User: The target is a bacterial cytoplasmic protein: MENYVSIVKVENNLSVCFYNSSEKVVAIANKMNEINEDAYMHGYNWEAFFNYYLPKYAPDVLEGMGSDPEAGMYVAYYTLSPETEARAEKLVQVITNLIENEELLYQIIENEGNNISWDN

The starting nanobody, numbered sequentially like the target, is: QVQLVESGGGVVQPGRSLRLSCAASGFDFSKYRMGWYRQAPGKQRELVASISRAGLFINYADSVKGRFTISRDNSKNTMYLQMNSLKPEDTAVYYCATLRGYPGGEDVIDHWGQGTQVTVSS

In silico complex, binder last:
């Protein structure tokens, strides 16, 4: 699996799809779960994480954003426009920066993980 | 307690239409991927259609593509199956189901409805 996050456009809809099956993402998810037992990172818990993270650390992607996750995939979606294309690209960078700098994820899970509303 | 209640089944002639509904209660319907399954006599249950939480990802069995349409209304906690151009081979008990899964795994069925009978006969 070469790319864990991508933008998908269909008609008037724009989706950011984050796949949690790549070896790198699985390894990170396993470490997160070692740090916090509630951080069992299916796509619904990636949604829970981003519901906490985005308002705090990247609020500019939130306008018009919905989510449509599955077990193997976190999905954020927008109605297609030039403004939402920019937000989707920013969200891709936010996700990429977290995955490529995973120590930040581990610090958040360790220090703030109990503030996240995990999908119980 | 989780409840899924199907309705809209019946006996119809080939070529006619039926609309199934699945009313959900006892859980947050908007957080679940949903599916319609069917079971003909002597056969295994098979997927007919599935729909993601927001409706962005829909899948149909090959045998129903172009004839059946799945939809959902999260404000009413209800999923629908519009069945057009019905054929005798569509005769089955139709079930709604919730789907949930785990990281790296596939979605699995979490809860079933009681089923509604659809009979297509000449």
């Amino acid at each position: 699996m070469e790319n864990y996050v991508s933008i998908v456009k269909v008609e008037n809809n724009l989706s950011v799809c984050f796949y949690n099956s790549s070896e790198k993402v699985v390894a990170i998810a396993n470490k997160m779960n070692e740090i916090n037992e509630d951080a069992y990172m299916h796509g619904y818990n990636w949604e829970a994480f981003f519901n906490y993270y985005l308002p705090k650390y990247a609020p500019d992607v939130l306008e018009g954003m919905g989510s449509d996750p599955e077990a193997g995939m976190y999905v954020a979606y927008y109605t297609l426009s030039p403004e939402t294309e920019a937000r989707a690209e920013k969200l891709v960078q936010v996700i990429t920066n977290l995955i490529e700098n995973e120590e930040l994820l581990y610090q958040i899970i360790e220090n703030e993980g109990n503030n996240i509303s995990w999908d119980n | 307690q989780v409840q899924l209640v199907e309705s809209g089944g019946g006996v119809v002639q080939p070529g006619r239409s039926l609309r199934l509904s699945c009313a959900a209660s006892g859980f947050d319907f908007s957080k679940y991927r949903m599916g319609w399954y069917r079971q003909a006599p002597g056969k295994q249950r098979e997927l007919v259609a599935s729909i993601s939480r927001a409706g962005l990802f829909i899948n149909y069995a090959d045998s129903v593509k172009g004839r059946f349409t799945i939809s959902r209304d999260n404000s009413k906690n209800t999923m629908y199956l519009q069945m057009n151009s019905l054929k005798p081979e569509d005769t089955a008990v139709y079930y709604c189901a919730t789907l949930r899964g785990y990281p790296g795994g596939e979605d699995v069925i979490d809860h079933w409805g009681q089923g509604t009978q659809v009979t297509v006969s000449s």

Reply: All structures and outcomes here are model predictions, not experimental findings.

User: What does Leu56Phe do in the binder's CDR2?

Reply: It ranks lower than the starting design, which stays the parent. An aromatic ring replaces a smaller, branched side chain, but neither binder is placed reliably on the target, so contacts cannot explain the loss.

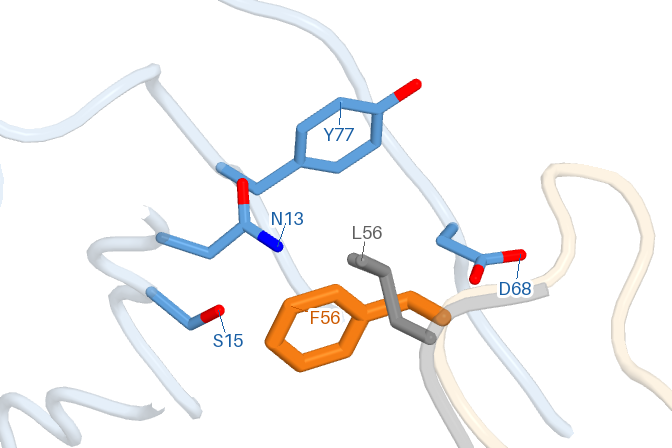
Leu56Phe near target Asn13, Asp68 and Tyr77, with the old side chain gray, the new one orange and target residues blue. Throughout, dashed lines are the polar contacts of just the one model drawn; the description keeps to bonds found in a majority of the models.

User: And Leu56Arg/Tyr102Phe/Pro103Leu?

Reply: This variant is predicted to bind worse. CDR2 gains a positive charge, while CDR3 loses a hydroxyl and a rigid proline. The pose remains uncertain, and no single mutation can be blamed.

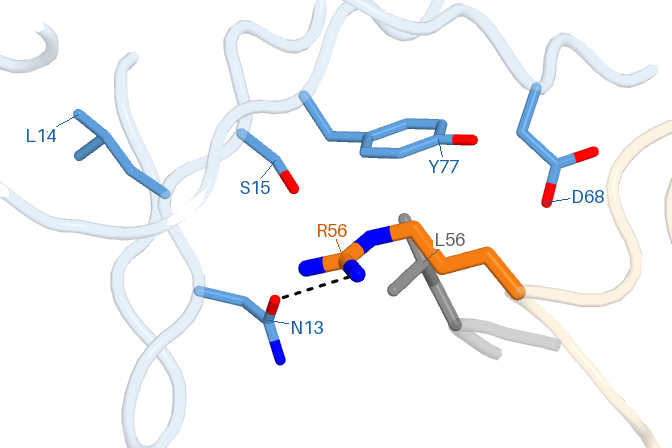
Leu56Arg with target Asn13, Ser15, Asp68 and Tyr77.

User: What about Ser52Glu in CDR2?

Reply: A predicted loss. Glutamate is longer than serine and negatively charged, but without a dependable pose it is unclear which property matters.

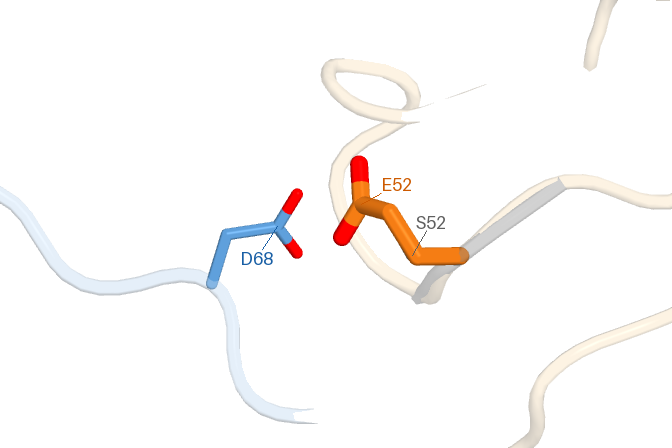
Ser52Glu near target Asp68, with the old binder overlaid on the new pose.

User: How does Ser52Tyr/Leu56Ile/Pro103Ala fare?

Reply: It ranks lower. It adds a ring and shifts a branch in CDR2, and may loosen CDR3. No trustworthy contacts are available to explain the result.

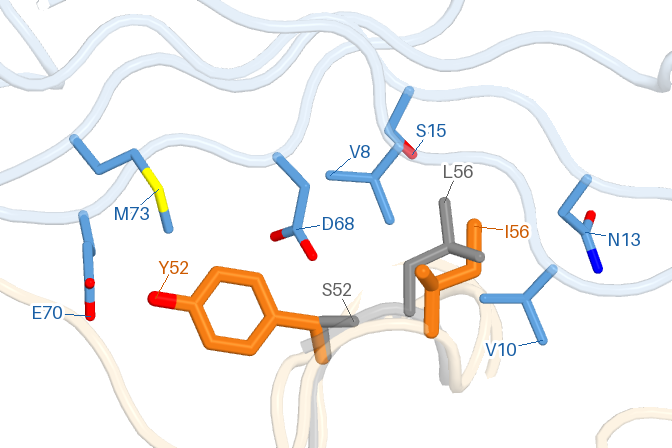
Ser52Tyr/Leu56Ile overlaid in the new pose, with target residues including Asn13, Asp68, Glu70 and Met73.

User: What happens with Asp107Leu in CDR3?

Reply: The variant is expected to be a weaker binder. Trading a carboxylate for a hydrocarbon could remove polar interactions, though neither structure is certain enough to show that.

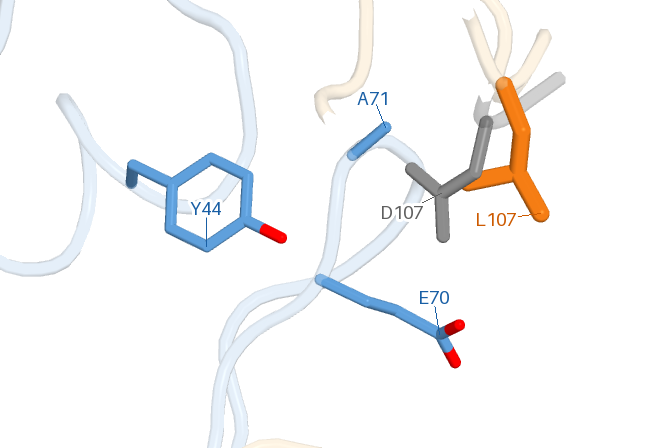
Asp107Leu with target Tyr44, Glu70 and Ala71.

User: And Phe57Asn in CDR2?

Reply: It ranks about level with the parent and is not kept. It does adopt a defined pose, in which the small polar Asn57 rests against target Glu70 and hydrogen-bonds to it.

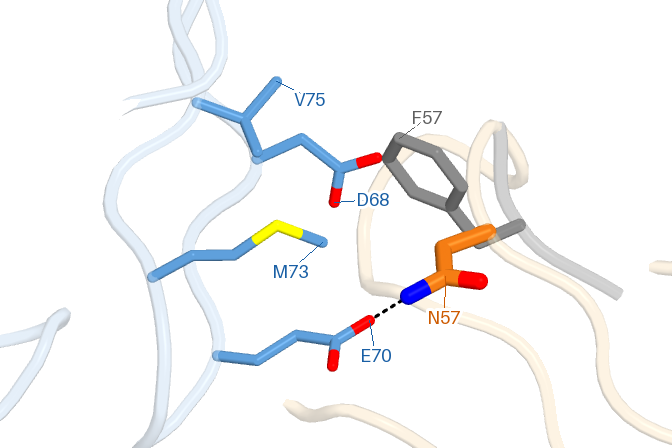
Phe57Asn with target Asp68, Glu70, Met73 and Val75.

User: What comes of Tyr102Trp/Gly104Leu?

Reply: Binding is predicted to be worse. Both mutations add bulk to CDR3, and losing glycine restricts the backbone. The loop might tolerate that poorly, but its placement is unresolved.

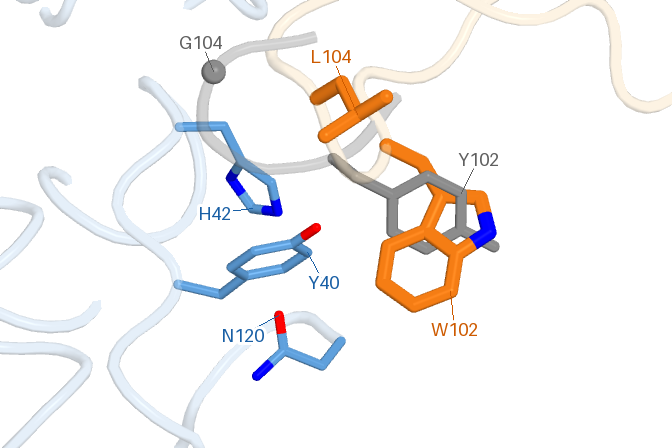
Tyr102Trp/Gly104Leu overlaid in the new pose, with target Tyr40, His42 and Asn120.

User: And Arg100Phe/Gly101Phe in the same loop?

Reply: This pair ranks lower. Two aromatic rings replace a charged residue and a flexible one, with no reliable contacts before or after.

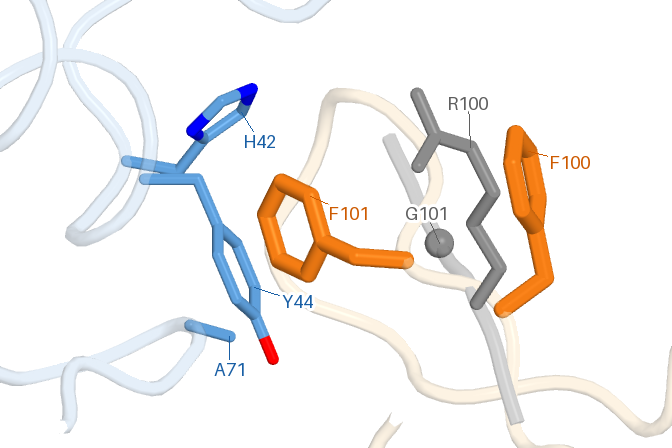
Arg100Phe/Gly101Phe overlaid in the new pose, with target His42, Tyr44 and Ala71.

User: How about Ser52Asn?

Reply: It is a predicted loss, again without a settled pose. Glutamate, tyrosine and asparagine all appear here in lower-ranked variants, suggesting limited room, although tyrosine comes with other mutations.

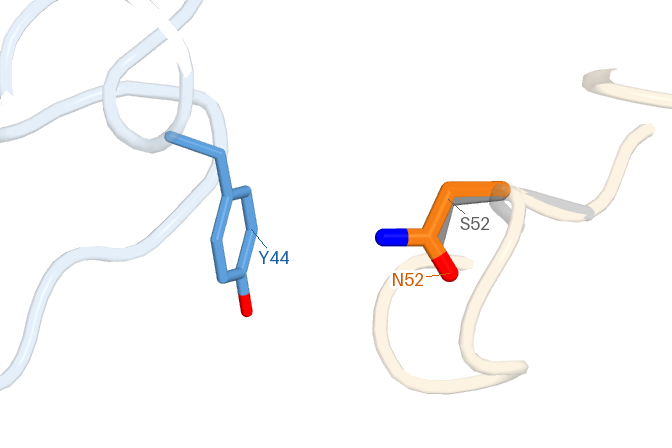
Ser52Asn overlaid in the new pose, with target Tyr44.

User: What does Arg100Gly do?

Reply: A weaker binder is expected. This CDR3 position loses its whole side chain and gains backbone freedom, but the structures are too uncertain to supply a cause.

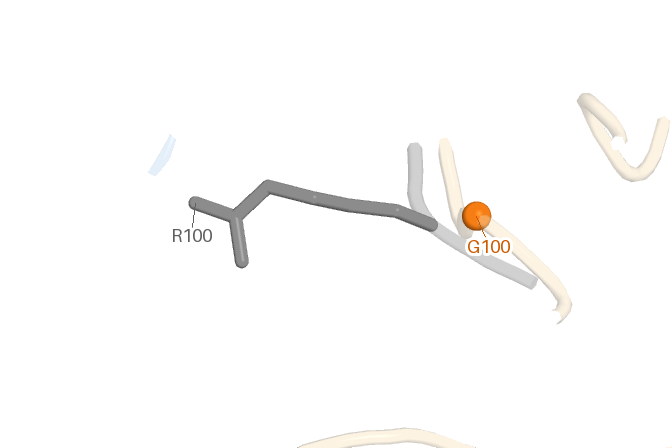
Arg100Gly overlaid in the new pose, with no target residue close enough to draw.

User: And Asp28Thr/Ile109Pro?

Reply: This variant ranks higher and becomes the parent. It has a defined pose, yet neither Thr28 in CDR1 nor Pro109 in CDR3 touches the target consistently. The benefit may be indirect, from removing a negative charge or stiffening CDR3, and the two mutations cannot be separated.

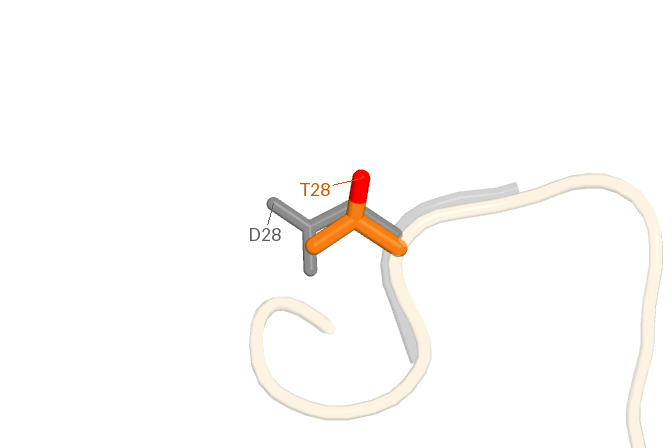
Asp28Thr, with no target residue within drawing range.

User: On that parent, what does Phe57Arg do?

Reply: It is predicted to bind better and is carried forward. Phe57 lies against target Met73 and Val75. Arg57 keeps the Met73 contact, forms salt bridges with target Asp68 and Glu70, and hydrogen-bonds to the Asp68 backbone. A long, positive side chain seems to suit this acidic loop, enough to outweigh binder Leu56 losing its packing and backbone hydrogen bond with Asp68.

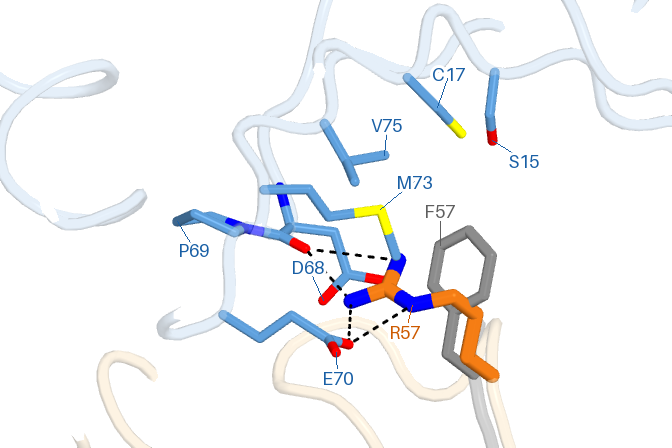
Phe57Arg with target residues including Asp68, Glu70, Met73 and Val75.

User: What about Leu56Phe/Arg57Gln/Asp107Lys?

Reply: It ranks far lower, and the pose becomes unreliable. In the parent, Leu56 leans on target Tyr77, Arg57 pairs with the acidic loop, and Asp107 hydrogen-bonds to target Tyr44 and the Ala71 backbone. Glutamine cannot form salt bridges and lysine cannot accept hydrogen bonds as aspartate does, so either may contribute, as may the bulkier Phe56.

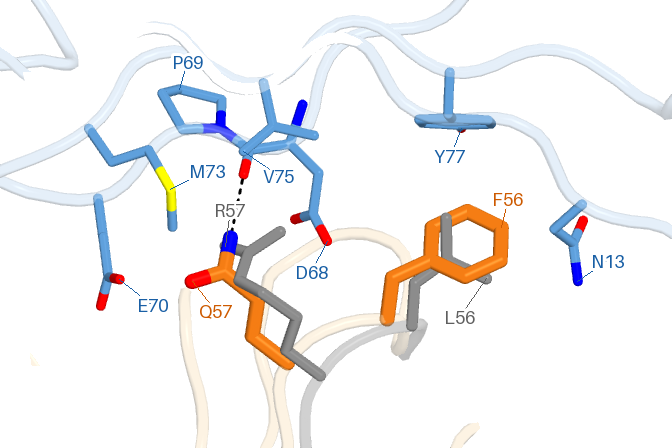
Leu56Phe/Arg57Gln with target residues including Asn13, Asp68, Glu70 and Tyr77.

User: How does Arg33Leu/Leu99His/Tyr102Thr compare?

Reply: It is a predicted gain and the new parent. In CDR1, Arg33 gives up packing and a salt bridge with target Glu70, leaving Leu33 just grazing Glu70 and Tyr44. In CDR3, Leu99 brushes target Tyr44, whereas His99 has no lasting contact. Tyr102 sits against target Tyr40, whereas Thr102 only skims His42.

Binder Leu56 gains packing against target Asn13, but the mutated positions mostly lose contacts, so the contacts do not readily explain this shared gain.

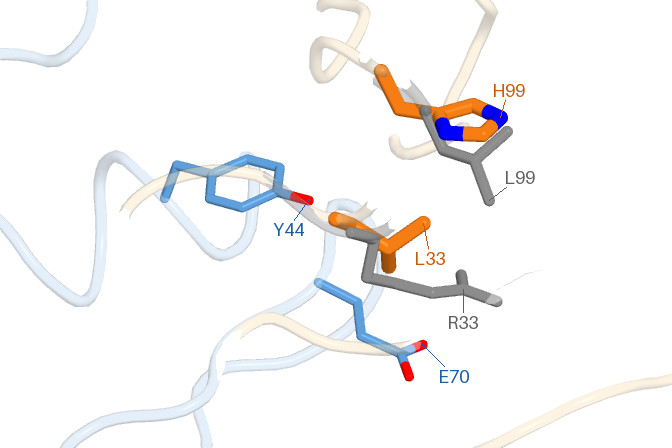
Arg33Leu/Leu99His with target Tyr44 and Glu70.

User: And Leu56Phe/Asp107Glu?

Reply: This is expected to be a much weaker binder, so the parent stays. Phe56 keeps leucine's contacts with target Asn13 and Tyr77 but loses Asp68. Glu107 preserves the hydrogen bonds and packing with target Tyr44 and Ala71, and even avoids aspartate's close approach to the like-charged Glu70. These modest differences do not account for so large a drop. Leu56Phe also ranks lower alone in the starting design, so Glu107 need not be responsible.

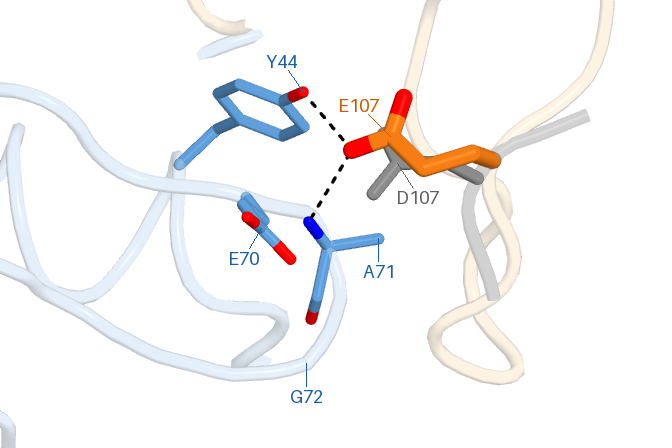
Asp107Glu with target Tyr44, Glu70, Ala71 and Gly72.

User: What does Arg57Leu do?

Reply: It is predicted to bind worse and is dropped. Leucine nestles against target Glu70, Met73 and Val75, but arginine's salt bridges and its hydrogen bond to the Asp68 backbone disappear. Packing alone apparently cannot replace them.

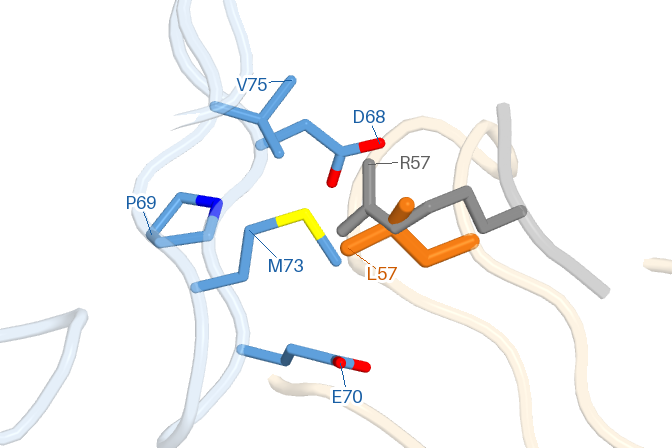
Arg57Leu with target Asp68, Pro69, Glu70, Met73 and Val75.

User: And Arg57Phe/Glu106Thr/Val108Pro?

Reply: A large predicted loss, with no dependable pose. In the parent's CDR3, Glu106 only brushes target Ala71, and Val108 makes no persistent contact. Losing the Arg57 salt bridges probably contributes, given the single mutations there, though the CDR3 changes could also reshape that loop.

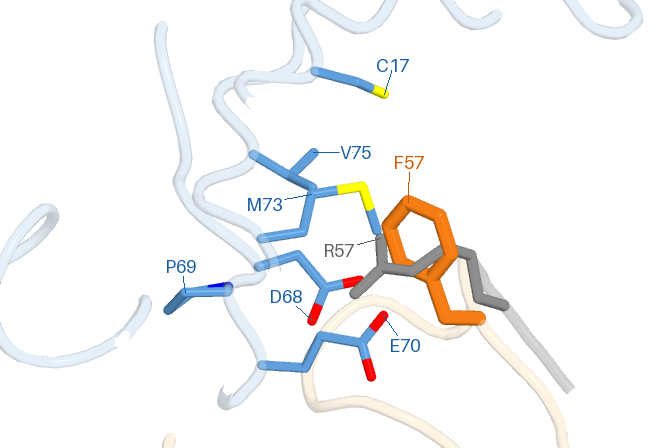
Arg57Phe with target residues including Asp68, Glu70, Met73 and Val75.

User: Which design ranks highest overall?

Reply: The one carrying Asp28Thr/Arg33Leu/Phe57Arg/Leu99His/Tyr102Thr/Ile109Pro. It ranks far higher than the start, and its interface is predicted with confidence.

Its sequence is: QVQLVESGGGVVQPGRSLRLSCAASGFTFSKYLMGWYRQAPGKQRELVASISRAGLRINYADSVKGRFTISRDNSKNTMYLQMNSLKPEDTAVYYCATHRGTPGGEDVPDHWGQGTQVTVSS

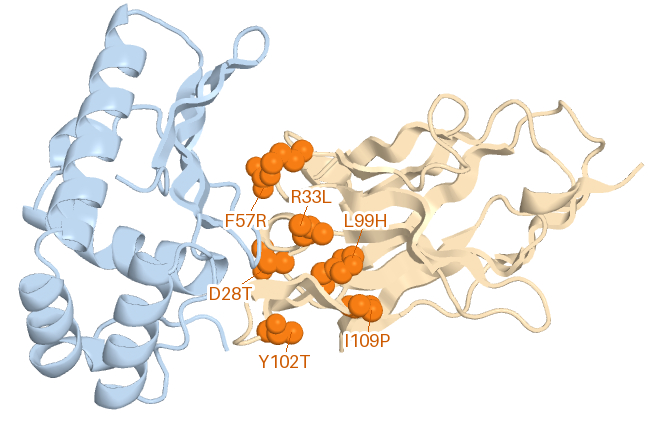
The whole final complex, with the target pale blue, the binder pale orange and side chains that differ from the start as orange spheres.

User: What does this target want from a binder?

Reply: The predictions favor a CDR2 that complements the target's acidic loop around Asp68 and Glu70. Binder position 57 does best with arginine, which pairs with both acids while lying against Met73. Small residues fit nearby: Ser52 hydrogen-bonds to target Asp68, as do the backbones of binder Arg53 and Ala54. Arg53 also forms a salt bridge with target Glu47 and rests on Tyr44 and Pro69, while the aliphatic Leu56 covers target Asn13, Asp68 and Tyr77.

In CDR3, Pro103 meets target Tyr40, and the Asp107 carboxylate hydrogen-bonds to target Tyr44 and the Ala71 backbone despite the neighboring Glu70. The case for Arg53, Ala54 and Pro103 rests mainly on modelled contacts, since no variant isolates them. Thr28 with Pro109, and Leu33 with His99 and Thr102, are favored as groups despite little direct contact.

The predictions argue against larger side chains at binder position 52, phenylalanine at 56, hydrophobic replacements for Arg57 or Asp107, removing Arg100, and the combinations that add bulk at the CDR3 glycines.